# Gripping a polar patch on a ribonuclease P protein

How do you hold a surface made largely of charged side chains, amides and exposed backbone? That was the problem posed by this site on the ribonuclease P protein component from a Poribacteria bacterium. Water already satisfies such groups, so a binder has to replace whatever it displaces.

The target: MKYEKIRRGWQFEKVYKEGSKYSDDLFVLYALPNNTKEVRIGLTVTKKIGKSVQRNRIKRLIREAIRLTDGILPGNDIVVVARKSSAKLKCYQVKNSLNQLLRRAKLIET

Our starting antibody Fv, heavy chain (HC) then light chain (LC): VH: QVQLVQSGAEVKKPGSSVKVSCKASGYTFTNYIINWVRQAPGQGLEWMGRVIVNRGFTDYAEKFKKRVTITADKSTSTAYMELSSLRSEDTAVYYCARAPLGHFDFDYWGQGTLVTVSS VL: EIVLTQSPDFQSVTPKEKVTITCSANSALYYMYWYQQKPDQSPKLWVHGTNKLASGVPSRFSGSGSGTDFTLTINSLEAEDAATYYCHHVGSLPFTFGGGTKVEIK

Folding the sequences together gives this model.
Amino acid sequence: MKYEKIRRGWQFEKVYKEGSKYSDDLFVLYALPNNTKEVRIGLTVTKKIGKSVQRNRIKRLIREAIRLTDGILPGNDIVVVARKSSAKLKCYQVKNSLNQLLRRAKLIET
Amino acid sequence: QVQLVQSGAEVKKPGSSVKVSCKASGYTFTNYIINWVRQAPGQGLEWMGRVIVNRGFTDYAEKFKKRVTITADKSTSTAYMELSSLRSEDTAVYYCARAPLGHFDFDYWGQGTLVTVSS
Amino acid sequence: EIVLTQSPDFQSVTPKEKVTITCSANSALYYMYWYQQKPDQSPKLWVHGTNKLASGVPSRFSGSGSGTDFTLTINSLEAEDAATYYCHHVGSLPFTFGGGTKVEIK
């Protein structure tokens, strides 16, 4: 699906400050209405997760999982924070986790 | 079962301060934002500010920013709004209202607290 | 700051007739909220997310609109609907309200 990126630090901070929070063993998802028709998505993968190659891999997996997710509710800023890094996770495993978090946030239909 | 119970009516002199309390029950206080809205007699609703309870962040309408302090006490599940340098035009019913984190709908409101400012 | 202008200020309407309340913003909004307030009572959330009825709100109510123009409609007025209705935005701080529309039974 089509979405915009959250790029600036103040945008991330607003979502962390005011957003709803949902988590599992792999991710923390924050969500906040943005008063536009857009879906905007930001990723946070800290150095605690691993080295640059591992962090970049998990970022790519998250982006691909979101691209394959249909029906994310418009008008929301979403920040995904990676909690665990694994080179052995596949896109469908990441997608399943993120979709469960999105459903708990009522950002996709059940 | 969700309740926001506010402190009783107050009569104040110009130049003094008032502190209104809002005690929450029946839900997890730290998962919500407490907003403060006032209504002068015969007038509409005026948003004053809010506290994001879990982290203590506040936002104030510019009109009130120099005179209002909004706080939350997690241990007692109570939010407070203090308005200083009171004037007669501050005579109003003051409401607290909650919204869940990540949401902006004020789904439950306190009963209101009448503050009367007169000489 | 975003200003919400409600119209009309006041309506006296025969039972069973349609009530239309408008809320115009000076800046584009994606979400609109509506609150009902009866005399000597706290406001109640009535419509959220522009068109979603709050719990317990009768289906004769509907919300609609986009951009700068939003509407609350009562398709067949009942006696218990006599109240003042306020629109509310969360587009930017401060989160202002419209001036209100008082609806009475004729």

Numbering runs sequentially along each chain, and antibody residues carry HC or LC. The HC met the target at a helix end, K17 and E18, and at L32 and P33. The LC met its loops around N35 and G75. Every structure and effect described here was computed, not measured.

## 1. HC L101K and LC Y31R

HC L101, in CDR-H3, rested against target E18. LC Y31, in CDR-L1, lay against target P33, N35 and G75, hydrogen-bonding with the last two. The double mutant was predicted to bind more tightly and became the current lead. The lysine touched E18 and G19, while the arginine kept P33 and G75 and hydrogen-bonded to the N34 and G75 backbone. Positive charge plausibly suited both the glutamate and the backbone carbonyls, but neither substitution could be credited alone.

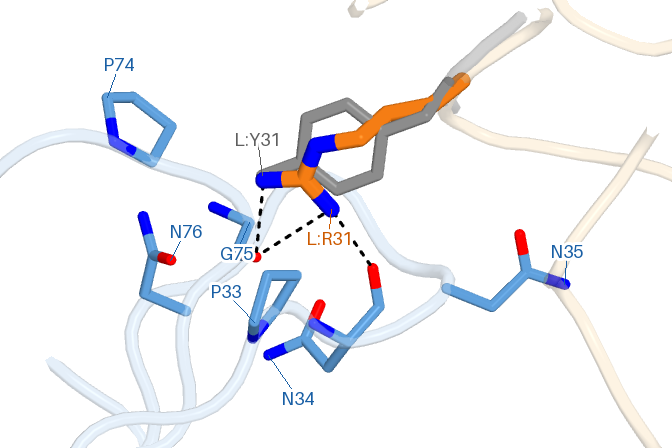
LC Y31R near target P33, N34, N35 and G75, with the old side chain gray, the new one orange and the target blue. Dashes in these pictures mark polar contacts in a single prediction; the text counts only contacts that most of the models share.

## 2. LC T50V

LC T50, in CDR-L2, had no lasting contact with the target. Replacing its hydroxyl with a methyl gave tighter predicted binding, and we carried the valine forward. It made no steady contact either, so any benefit was presumably indirect.

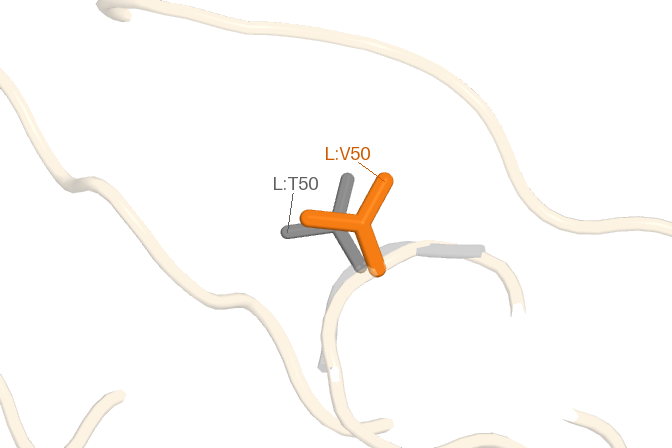
LC T50V, with no target residue close enough to draw.

## 3. HC G102L

HC G102, in CDR-H3, formed a backbone-to-backbone hydrogen bond with target E18. With leucine there, predicted binding was far weaker. No reliable pose emerged, suggesting that this close approach left no room for a bulky side chain.

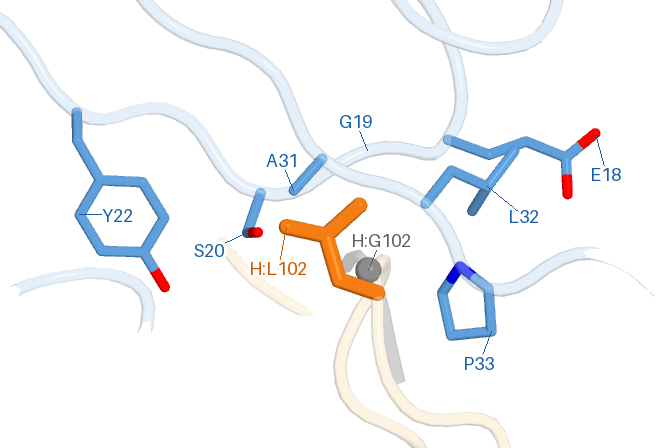
HC G102L, laid onto the earlier pose, near target E18, G19, L32 and P33.

## 4. HC K101G

In the current lead, HC K101 touched target E18 and G19 and hydrogen-bonded to the K17 backbone. The glycine mutant was predicted to bind much more weakly and could not be placed with confidence. Both leucine and lysine had covered E18, so losing that cover, or loosening the loop, probably mattered.

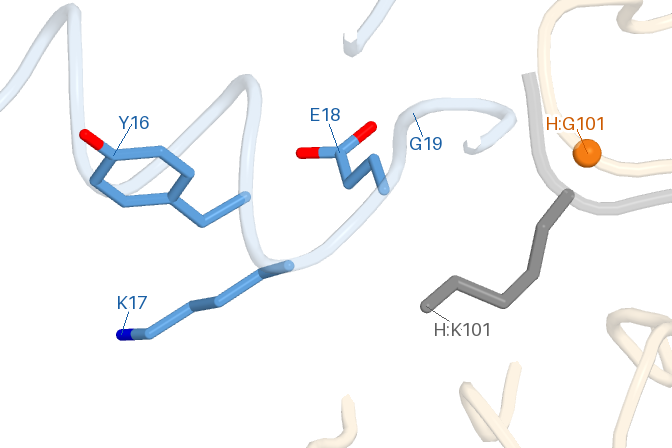
HC K101G, overlaid on the earlier pose, beside target K17, E18 and G19.

## 5. LC A28H

LC A28, in CDR-L1, hydrogen-bonded through its backbone to target N35. Histidine weakened predicted binding sharply. That bond survived, but LC Y30 lost touch with target P74 and G75, as though the larger residue had shifted the loop.

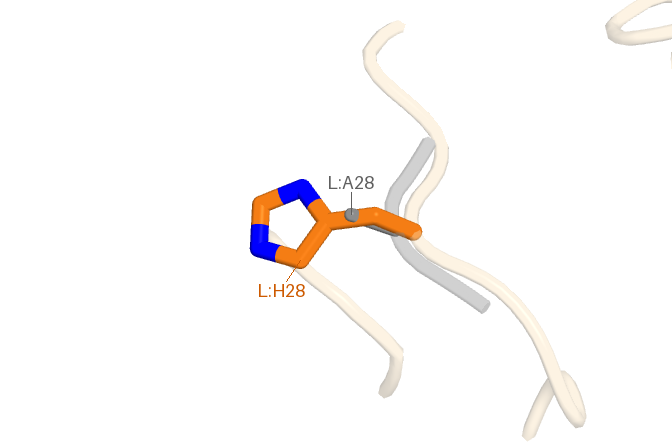
LC A28H, with no target residue within drawing range.

## 6. LC L29W and LC Y30F

LC L29 only grazed target N35. LC Y30 made a backbone hydrogen bond to N35 and spread across N35, T36, K37, P74 and G75. Together, the substitutions were predicted to bind far more weakly. The tryptophan still just brushed N35, the phenylalanine retained only its packing on N35, and LC A28 lost its hydrogen bond. Either the added bulk or the missing hydroxyl could have unseated the loop.

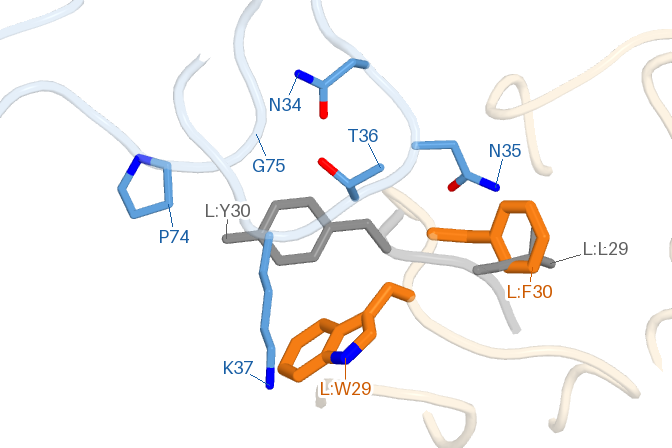
LC Y30F and L29W near target N35, T36, K37, P74 and G75.

## 7. LC R31E

LC R31 lay against target P33 and hydrogen-bonded to the N34 and G75 backbone. Reversing its charge left the mutant a far weaker predicted binder, with no dependable pose. Tyrosine and arginine can both donate hydrogen bonds to carbonyls, whereas glutamate would likely repel them.

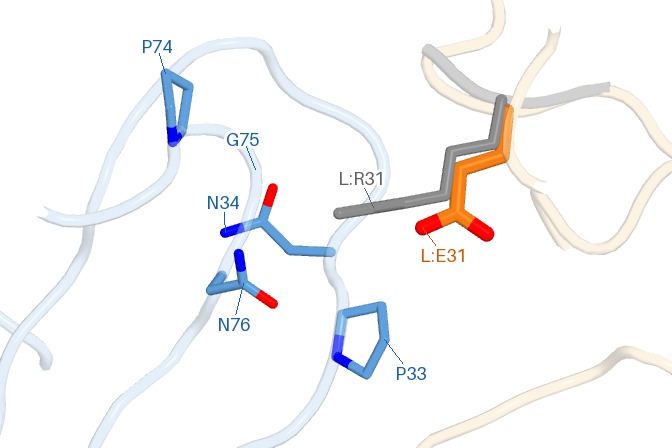
LC R31E, superimposed on the earlier pose, near target P33, N34 and G75.

## 8. HC G102R

Here arginine replaced the glycine whose backbone paired with target E18. Much weaker binding was predicted. As with leucine, the complex found no convincing arrangement, so space apparently counted for more than a charge complementary to E18.

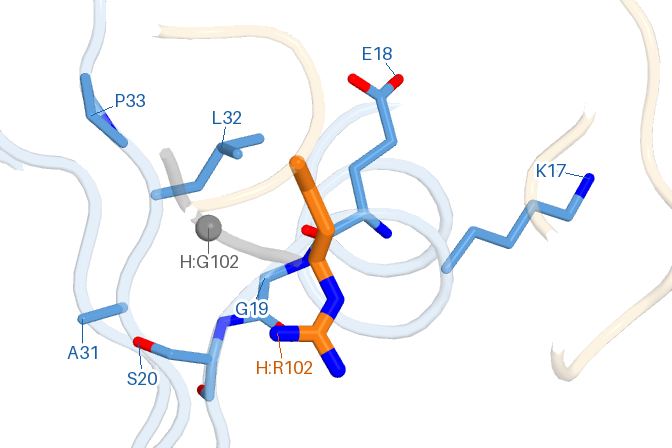
HC G102R, laid onto the earlier pose, near target E18, S20, L32 and P33.

## 9. LC A28P and LC L29I

LC A28 offered target N35 a backbone hydrogen bond, and LC L29 skimmed the same residue. This mutant, too, was predicted to bind far more weakly. Both contacts persisted, leaving the result unexplained, although proline and a β-branched neighbor might have strained the loop.

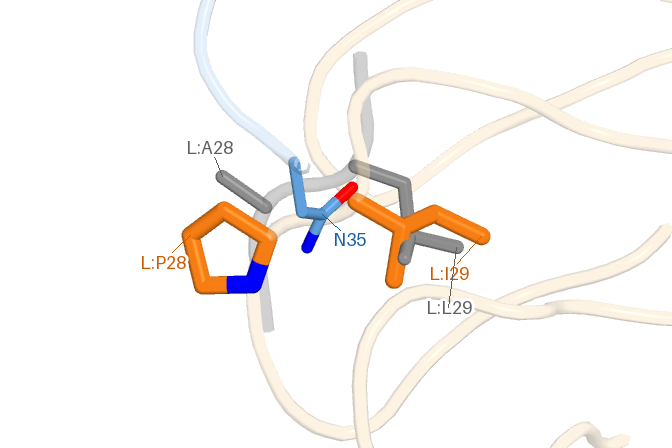
LC A28P and L29I beside target N35.

## 10. LC Y30W

The tyrosine at LC 30 bridged two target loops, N35 to K37 and P74 to G75. Tryptophan brought a large drop in predicted binding. It held the first loop but let go of the second, and a new contact between HC I52 and target E18 did not compensate. Aromatic character alone seemed insufficient.

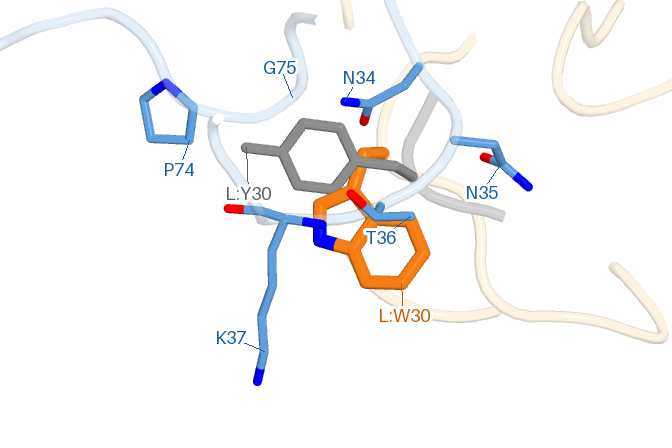
LC Y30W near target N35, T36, K37, P74 and G75.

## 11. LC G91I

LC G91, in CDR-L3, made only glancing contact with target N35. The isoleucine mutant was expected to bind much more weakly. It did pack against N35, but LC Y30 came off P74 and G75, so filling this space probably displaced a more valuable contact.

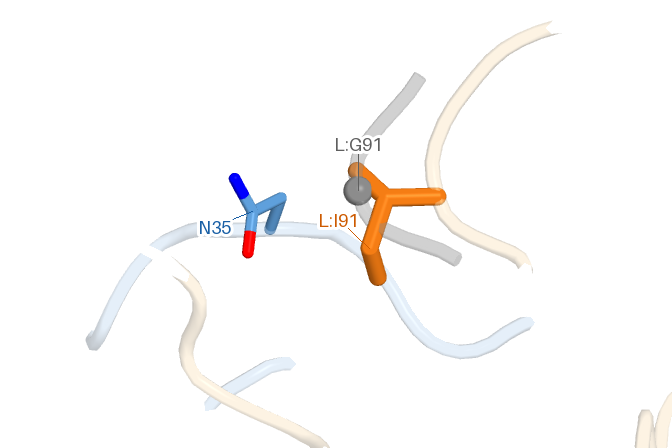
LC G91I beside target N35.

## 12. LC Y30I and LC R31H

Between them, LC Y30 and R31 engaged target P33 through K37, plus P74 and G75. Changing both made predicted binding far weaker, and no trustworthy pose remained. Shorter side chains may have failed to reach both loops, though we could not apportion the loss.

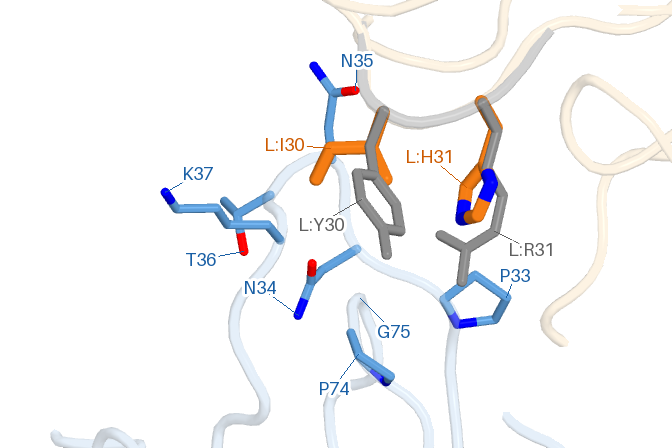
LC Y30I and R31H, overlaid on the earlier pose, near target P33 to K37, P74 and G75.

## 13. HC N54D

HC N54, in CDR-H2, had no steady partner on the target. With aspartate, the antibody was predicted to bind more tightly, and this became the current lead. No direct contact appeared. Long-range attraction to a target rich in lysine and arginine was one possible explanation.

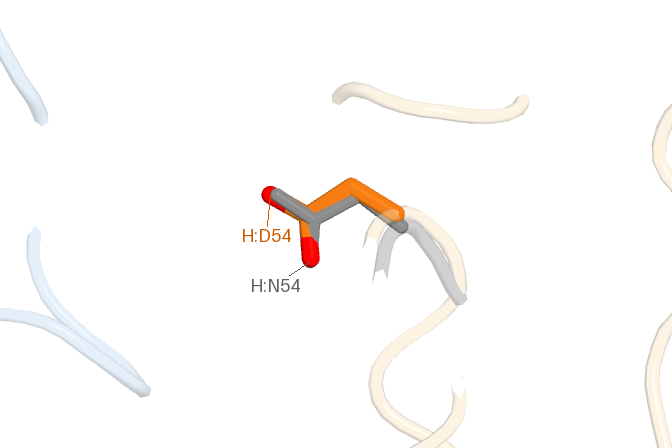
HC N54D, with no target residue near enough to show.

## 14. LC A28H

We revisited LC A28, still backbone-bonded to target N35, now alongside HC D54. The histidine mutant was predicted to bind more weakly than the current lead. The hydrogen bond stayed, but LC Y30 again lost P74 and G75, supporting the idea of a shifted loop. The salt bridge from HC D59 to target K17 also disappeared.

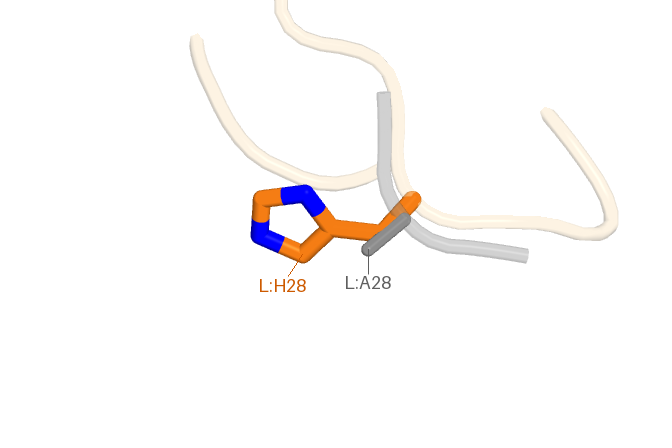
LC A28H, with no target residue close enough to appear.

## 15. HC F104L and HC D105E

In CDR-H3, HC F104 leaned on target L32 and P33, while HC D105 had no regular contact. Predicted binding was essentially unchanged, so we kept the current lead. Leucine touched only P33, glutamate found no steady partner, and the HC D59 salt bridge was lost. A smaller hydrophobic residue seemed tolerable, at least in this pairing.

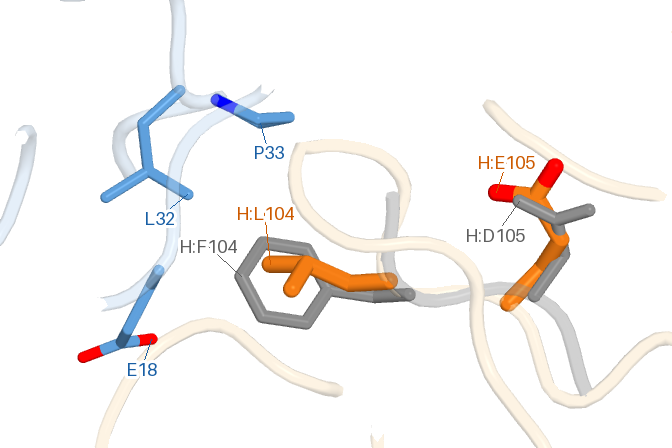
HC F104L and D105E near target E18, L32 and P33.

## What this target wanted

The best design combined HC N54D and L101K with LC Y31R and T50V. It had a confidently modelled interface and was predicted to bind far more tightly than the start.

Its sequence: VH: QVQLVQSGAEVKKPGSSVKVSCKASGYTFTNYIINWVRQAPGQGLEWMGRVIVDRGFTDYAEKFKKRVTITADKSTSTAYMELSSLRSEDTAVYYCARAPKGHFDFDYWGQGTLVTVSS VL: EIVLTQSPDFQSVTPKEKVTITCSANSALYRMYWYQQKPDQSPKLWVHGVNKLASGVPSRFSGSGSGTDFTLTINSLEAEDAATYYCHHVGSLPFTFGGGTKVEIK

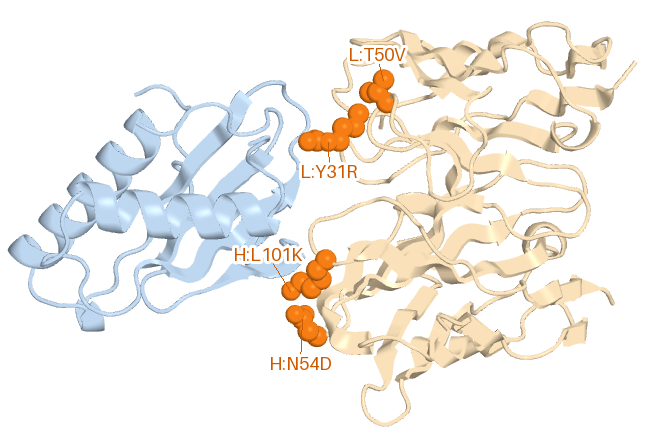
The final complex, target pale blue and binder pale orange, with substituted side chains as orange spheres.

At the target's helix end, the predictions favored lysine at HC 101 against E18, and glycine at HC 102 for the close backbone pairing. Around them, HC R50 and D59 formed salt bridges with E18 and K17 respectively, while HC I52 and F57 packed on K17, though none of these was varied. A hydrophobic residue at HC 104 covered P33.

At the target's loops, the predictions favored tyrosine at LC 30 to span both, and a long hydrogen-bond donor, arginine, at LC 31. Away from direct contact, they preferred valine at LC 50 and aspartate at HC 54. They argued against bulk at HC 102, LC 28 and LC 91, glycine at HC 101, negative charge at LC 31, and any substitution that pulled LC Y30 off target P74 and G75.